Redesigning a minibinder against a DUF4377 domain-containing protein

The surface this binder covers is made of strands and neighbouring loops, where phenylalanine, methionine and leucine side chains lie among several arginines. It belongs to a DUF4377 domain-containing protein from Pseudomonadota.

Target sequence: MSYRLTLLALGAALLAGCASPTAPARQGPAPAMEQLQGEWKQTGAGDKGILLRIDQQRLFAKAGCNGMFGPAAIDGGKLRAERLASTLMMCPPEAMQRDAKLSRQLEAGMDVSLDGERLKLSDGKDALIFERQPQGEIKFIYVAAERKACTGVAPMQCLQVRADKSKPWELHYGEIEGFQPEPGVAYRLRIKEVKVDNPPADASSIRWILDLVVEQEVVKKP

Starting binder, 65 residues: MPKFKIYVSDKLLKELSPFFKDKDEIQEEFDKFVEENGFEDADEALYEFMSELYDALEEDRRRRR

Here is the predicted structure of the unmutated complex.
């Protein structure tokens, strides 16, 4: 009967302890590679944020200048990528140092955790926080230096876009997410086109999200 | 002159040796791949090229068993 009395006494203390939000039991097992599939962007870093793409047992990453790619796995709760190939562009040293640092971190392995659409990689010194990116098609577009008057629900100013220089300008009735064009500047953009399932009645079925500004040119007016 | 230059470490080259004898040959095949598929983005080109190489390597390893 001492075990039953101990359980009752521990039951009262365990009710307080079992309700503790800091209990390790809230930390589930490390995620599997299947849960990490897709594209990820580091939060809070703007255009210097790390891009991470995981497809099956392979990883692509870019921290500054040169993208890198190689086989990847989760072992012992650590995401590890070895034998990375990379592009070899000349960039400012700071950007290339970010690539080198990330390469070393991935080769050594980083503690990995997943909380909904947020991915965390940590090596005990740095914590890299990512948000899952919507799945979509990569496209390149030109954006004209000037908006053009157009009529949507009400009179507005539309972006002028085209797929390539041989095509006529087309009106784009909306904005490109993450893109803040300056008046008088023409652009070539790499965008992600995301199909919106069941859009609201007065909203587009397509989202354009800025991925990279490829080129920009100041267009002077007389 | 290549549209996009790539780096492959000596360790990775050794793994790819069933397919390539040196880094110059890898770069030449990458150049062809970029041109034939019309890549305008180095990241995407690297991603697709290396994915195909690893698929081939895994297939080759499977057949040797």
């Amino acid at each position: 009967m001492s075990y039953r009395l101990t359980l009752l006494a521990l039951g009262a203390a365990l009710l307080a302890g079992c309700a503790s939000p800091t209990a390790p039991a809230r930390q589930g097992p490390a995620p599997a590679m299947e849960q990490l599939q897709g594209e990820w962007k580091q939060t809070g870093a703007g255009d210097k944020g790390i891009l991470l793409r995981i497809d099956q047992q392979r990883l692509f990453a870019k921290a500054g200048c040169n993208g890198m790619f190689g086989p990847a796995a989760i072992d012992g709760g650590k995401l590890r990528a070895e034998r990375l190939a990379s592009t070899l562009m000349m960039c400012p040293p700071e950007a290339m140092q970010r690539d080198a640092k990330l390469s070393r971190q991935l080769e050594a392995g980083m503690d990995v955790s997943l909380d909904g659409e947020r991915l965390k990689l940590s090596d005990g010194k740095d914590a890299l926080i990512f948000e899952r990116q919507p799945q979509g098609e990569i496209k390149f577009i030109y954006v004209a230096a000037e908006r053009k008057a157009c009529t949507g629900v009400a009179p507005m100013q539309c972006l002028q876009v085209r797929a390539d220089k041989s095509k006529p300008w087309e009106l784009h009735y909306g904005e490109i997410e993450g893109f803040q064009p300056e008046p008088g500047v023409a652009y070539r953009l790499r965008i992600k086109e995301v199909k919106v399932d069941n859009p609201p009645a007065d909203a587009s079925s397509i989202r354009w999200i800025l991925d990279l500004v490829v080129e920009q040119e100041v267009v002077k007016k007389p | 002159m290549p549209k996009f230059k790539i780096y492959v470490s000596d360790k990775l080259l050794k793994e790819l040796s069933p397919f390539f004898k040196d880094k110059d040959e890898i770069q030449e095949e990458f150049d062809k791949f970029v041109e034939e598929n019309g890549f305008e983005d180095a990241d995407e080109a690297l991603y697709e090229f290396m994915s195909e190489l690893y698929d081939a390597l895994e297939e080759d390893r499977r057949r040797r068993r």

All structures and binding outcomes here are computed estimates, and none has been measured. Each variant is compared with its parent, the best design so far, and only an improvement replaces that parent. Residues belong to the binder unless marked as the target's.

1. Loop residue E40 grazes target R188, and D55 in helix 3 forms a salt bridge with target R58. Does binding survive E to Y at position 40 and D to S at position 55 intact? Prediction: No, it weakens. Y40 finds no stable partner, S55 offers target R58 only a hydrogen bond, and S51 loses its backbone bond to that arginine. The missing charge pair is a plausible cause, though neither substitution is isolated.

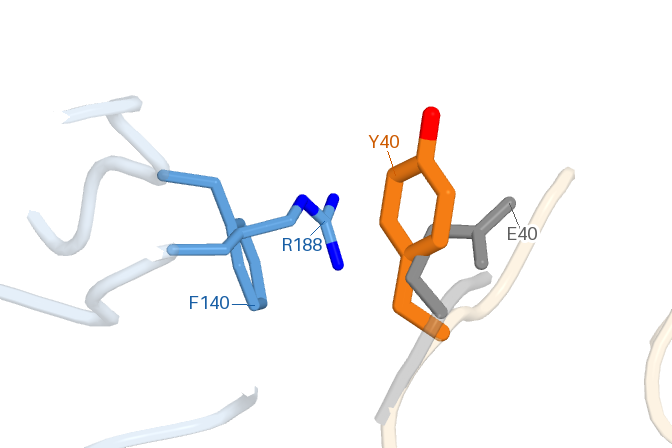
E to Y at position 40 near target F140 and R188, with the old side chain gray, the new one orange and target residues blue. Dashes in these pictures mark polar contacts in a single prediction; the description keeps to bonds found in a majority of the models.

2. Does binding get worse or better with only D to W at position 55, replacing that partner of target R58? Prediction: Worse, most likely. W55 makes no lasting contact, and L46 loses its packing against target M68 and F69. A bulky neutral ring seems a poor replacement for an acid beside arginine.

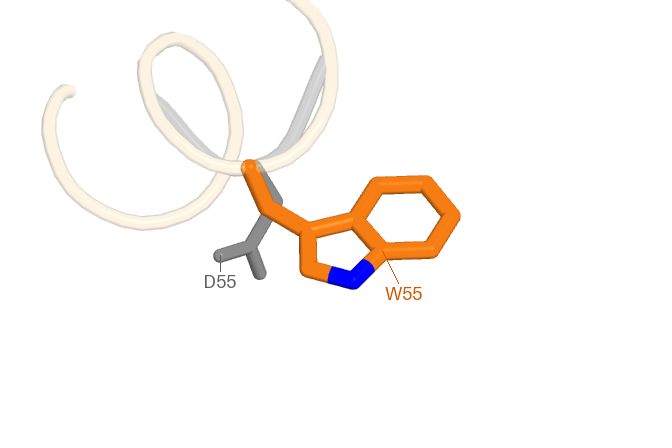
D to W at position 55, with the old binder overlaid on the new pose.

3. In helix 3, E44 pairs with target R53 and D55 with target R58. Would the binder bind better or worse after E to P at position 44 and D to L at position 55? Prediction: Worse, apparently. Both salt bridges vanish, as does the one from D41 to target R190, and L46 leaves target M68 and F69. New hydrogen bonds from S9 to target L84 do not compensate. Lost charge and proline's strain on a helix may both contribute.

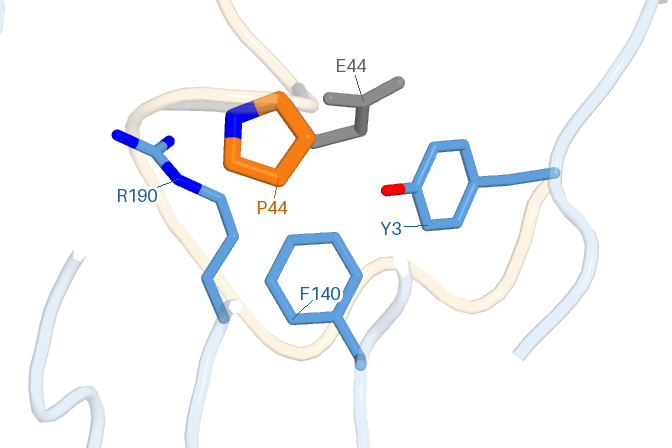
E to P at position 44 near target F140 and R190, with the old binder overlaid on the new pose.

4. Loop residue I6 lightly brushes target S86, T87 and L88. Does binding survive I to F at position 6 intact? Prediction: Yes, intact. F6 rests against target A85, while L46 exchanges target T87 for G67 and D43 gains a salt bridge to target R190. There appears to be room for a ring, but no net benefit.

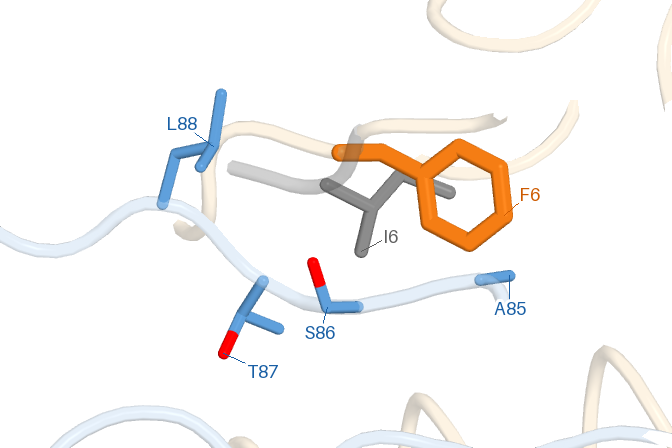
I to F at position 6 beside target A85 through L88.

5. I6 skims the target strand, E15 in helix 1 pairs with target R83, and E58 in helix 3 with target R58. Does binding get worse or better with I to T at position 6, E to A at position 15 and E to M at position 58? Prediction: Worse, most likely. T6 keeps the same light contacts, but both salt bridges disappear. Removing acids from this arginine-rich surface is a likely cost, although their shares cannot be separated.

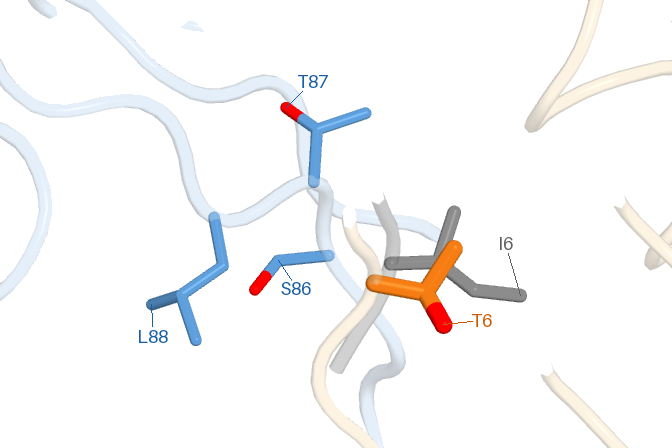
I to T at position 6 beside target S86, T87 and L88.

6. R64, at the end of helix 3, has no lasting contact with the target. Would the binder bind better or worse after R to N at position 64? Prediction: Better. N64 is equally uninvolved, and Y54 loses a hydrogen bond to the backbone of target R83, so the contacts do not explain the gain. This variant becomes the parent.

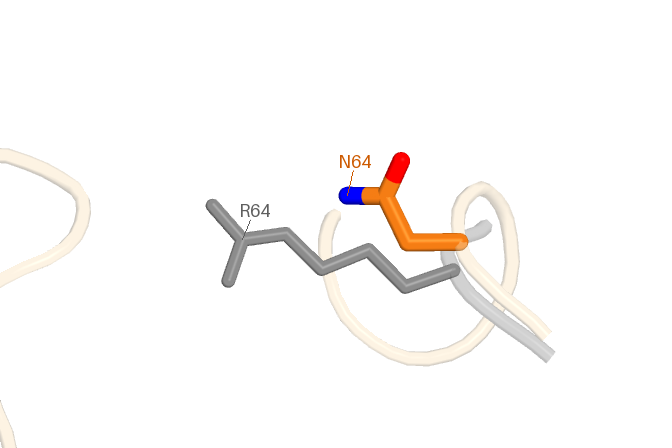
R to N at position 64, with no target residue near enough to draw.

7. Loop residue D41 lies against target F140, and D43 in helix 3 against target F60. Both pair with target R190, and D43 also with target K62. Does binding survive D to E at position 41 and D to M at position 43 intact? Prediction: Yes, intact. E41 keeps its salt bridge, and M43 nestles against target L51, F60 and K62, perhaps trading charge pairing for nonpolar contact. Elsewhere, E15 loses its bridge to target R83.

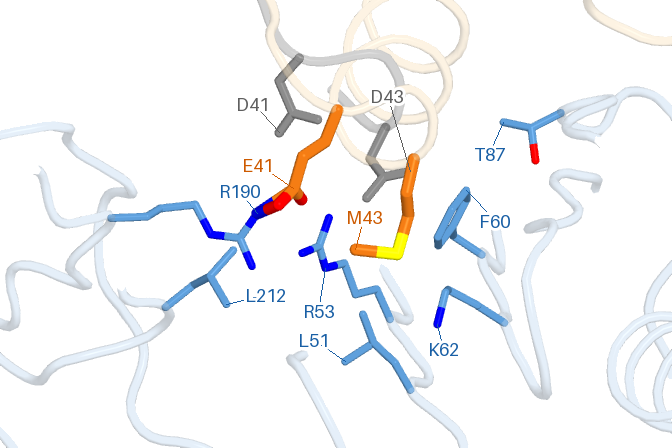
D to M at position 43 and D to E at position 41 near target F60, K62 and R190.

8. D41 and E44 pair with target R190 and R53 respectively, while Y54 in helix 3 touches target R58, F69 and P71. Does binding get worse or better with D to A at position 41, E to H at position 44 and Y to F at position 54? Prediction: Most likely neither. Both bridges go, H44 meets target F140, and F54 keeps the ring's contacts. These two acids and the hydroxyl seem dispensable in this combination.

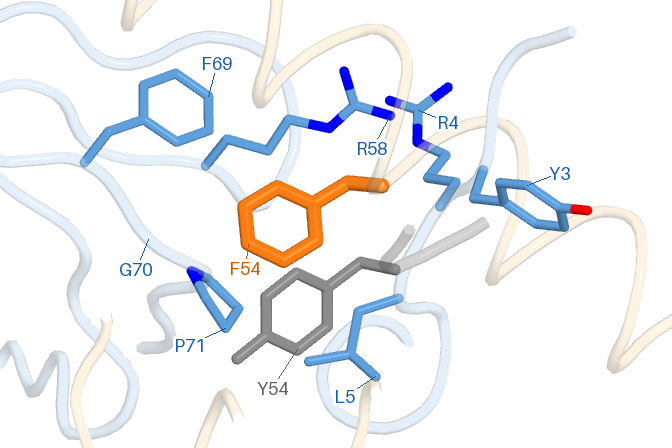
Y to F at position 54 near target R58, F69 and P71.

9. L12 in helix 1 leans on target R83 and A85, and Y54 on target R58, F69 and P71. Would the binder bind better or worse after L to Q at position 12 and Y to F at position 54? Prediction: Worse, apparently. The binder shifts, Q12 retains only target R83, F54 adds target G70, and D41 leaves target F140. Since variant 8 tolerates F54, suspicion falls on the polar replacement for leucine, without proof.

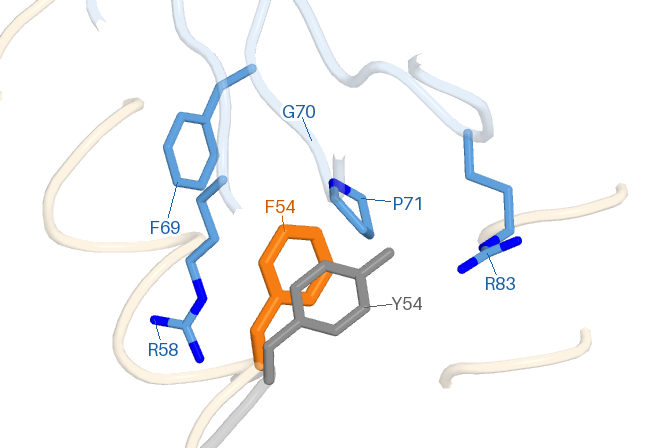
Y to F at position 54 near target F69, G70, P71 and R83.

10. I6 brushes the target strand, E15 pairs with target R83, and the backbone of S51 in helix 3 hydrogen-bonds to target R58. Does binding survive I to A at position 6, E to Q at position 15 and S to D at position 51 intact? Prediction: No, it weakens greatly. Q15 swaps the salt bridge for a hydrogen bond, and A6 no longer reaches target L88. D51 gains a bridge to target R58 but sits against target F69, where shielding a charge from water may be costly. No single cause is established.

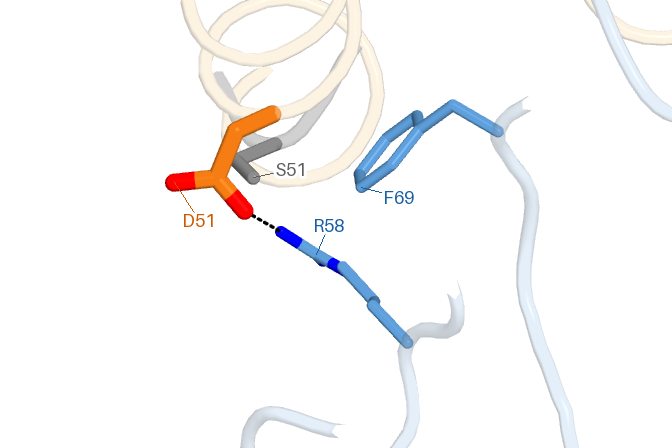
S to D at position 51 beside target R58 and F69.

11. L46 in helix 3 sits among target M68, F69, A85, S86 and T87, and E58 pairs with target R58. Does binding get worse or better with L to E at position 46 and E to N at position 58? Prediction: Far worse, most likely. No reliable bound arrangement emerges, so new contacts cannot be described. A charge entering this largely nonpolar patch is the probable trouble, though removing the acid at position 58 may add to it.

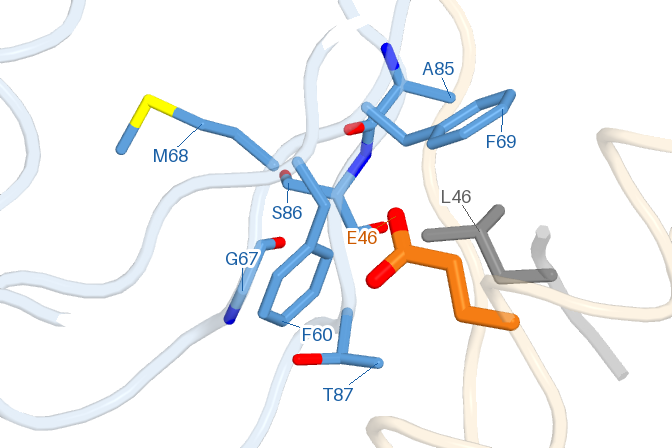
L to E at position 46 with target M68, F69 and A85 through T87.

12. Loop residue K5 touches target L88 and shares a backbone hydrogen bond with it, while the backbone of S51 bonds to target R58. Would the binder bind better or worse after K to P at position 5 and S to A at position 51? Prediction: Better. Those contacts persist, A42 reaches target M89, and L46 adds target G67. Proline may stiffen the loop, and alanine may steady the helix. Both pass into the new parent.

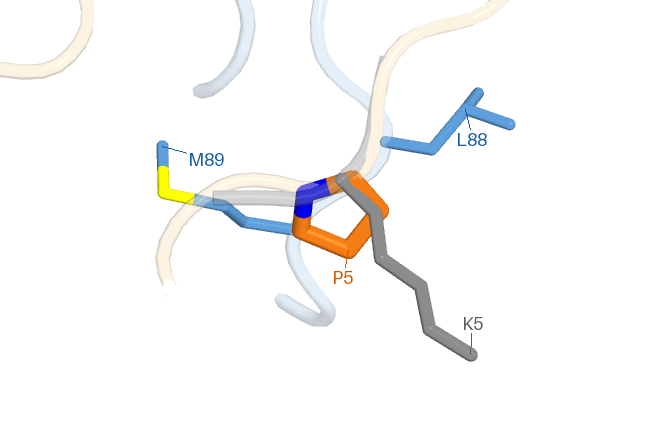
K to P at position 5 beside target L88 and M89.

13. K11 in helix 1 lies against target R83, bringing two positive charges together. Does binding survive K to E at position 11 intact? Prediction: Yes, essentially unchanged. E11 still touches the arginine but forms no salt bridge, which may be why reversing the charge brings no gain. The parent keeps K11.

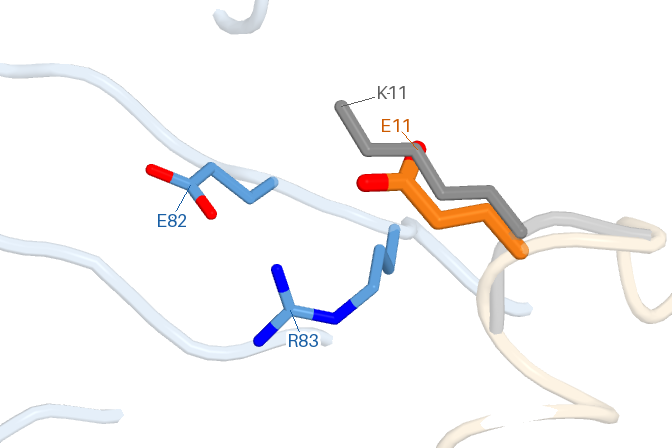
K to E at position 11 near target E82 and R83.

14. Loop residue S9 has no regular partner, L46 touches target G67, M68, F69 and S86, and A51 bonds through its backbone to target R58. Does binding get worse or better with S to P at position 9, L to F at position 46 and A to Q at position 51? Prediction: Better, most likely. P9 settles against target R83, L84 and A85 as L12 withdraws, and F46 adds target A85 and T87. Q51 gains hydrogen bonds to target D55 and R58 and touches target F69. Fuller packing and new polar bonds could each help, and all three substitutions carry forward.

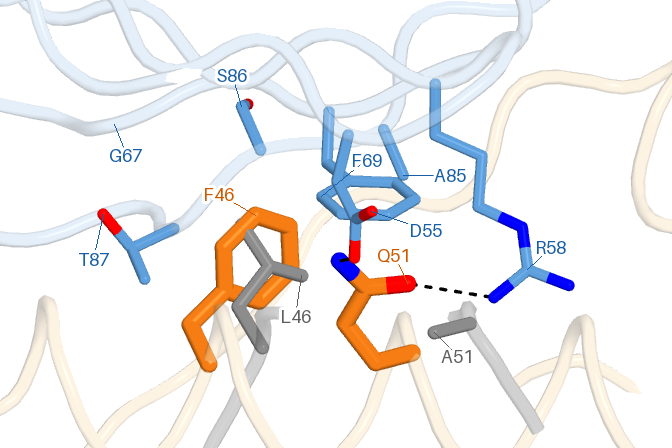
L to F at position 46 and A to Q at position 51 near target D55, R58, F69 and A85.

15. I6 now rests on target T87, and Y47 in helix 3 on target R53, F60 and F69. Would the binder bind better or worse after I to L at position 6 and Y to R at position 47? Prediction: Neither, it should be similar. L6 makes only glancing contact, and E44 loses its bridge to target R53. R47 keeps tyrosine's neighbours despite the nearby positive charge, suggesting that its long side chain can stand in for the ring.

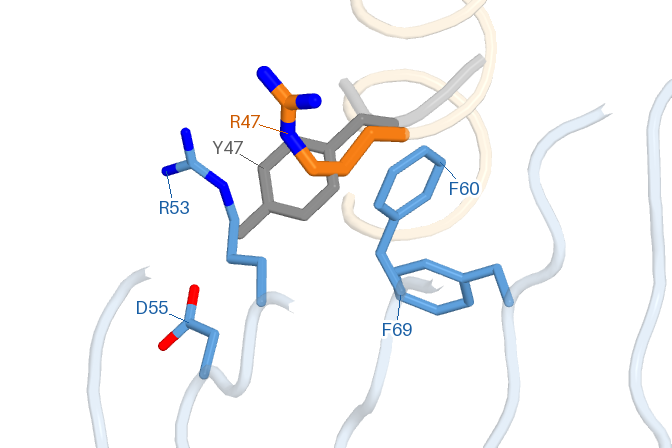
Y to R at position 47 near target R53, D55, F60 and F69.

16. Loop residue Y7 shares a backbone hydrogen bond with target S86 and lies against target L88. Does binding survive Y to Q at position 7 intact? Prediction: Yes, intact. Q7 preserves both contacts, so the backbone probably matters more here than the ring. The parent stays.

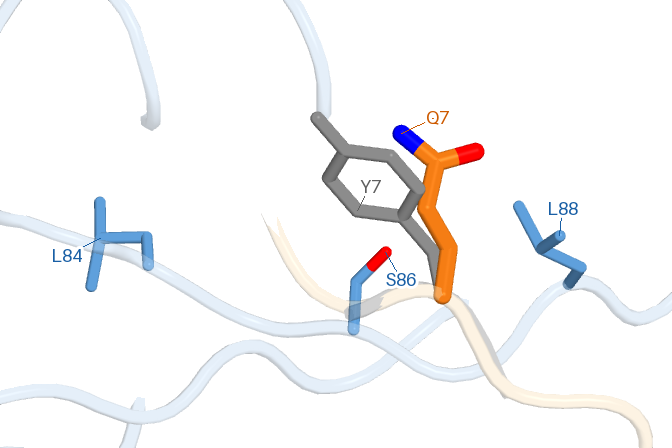
Y to Q at position 7 beside target L84, S86 and L88.

The best design is variant 14, predicted to bind far better than the start, with a confidently modelled interface. It carries P5, P9, F46, Q51 and N64.

Final sequence: MPKFPIYVPDKLLKELSPFFKDKDEIQEEFDKFVEENGFEDADEAFYEFMQELYDALEEDRRRNR

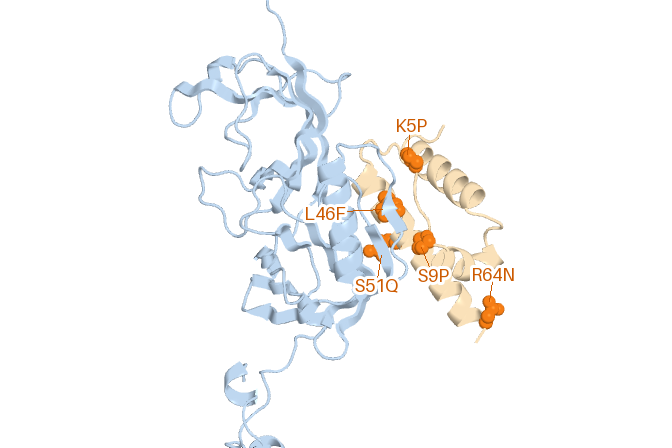
The whole final complex, with the target pale blue, the binder pale orange and side chains that differ from the start as orange spheres.

The predictions favor a nonpolar centre on helix 3, with F46, Y47, M50 and Y54 gathered around target F69. Position 46 suits a large hydrophobic side chain and position 54 an aromatic ring, while position 47 also accepts arginine. At position 51, neutral alanine and glutamine both appear in improved variants. Alongside, positions 5 and 7 bond through their backbones to target L88 and S86, and prolines fit at positions 5 and 9.

Around this centre, the predictions favor acids facing target R58, most clearly at binder position 55 and less certainly at 58. The acids at positions 41, 43 and 44 are more replaceable. Besides removing the acid at 55, the changes to avoid are an acid at 46 or 51, a polar residue at 12, and shrinking position 6 while neutralizing 15, although these further cautions all come from combined substitutions.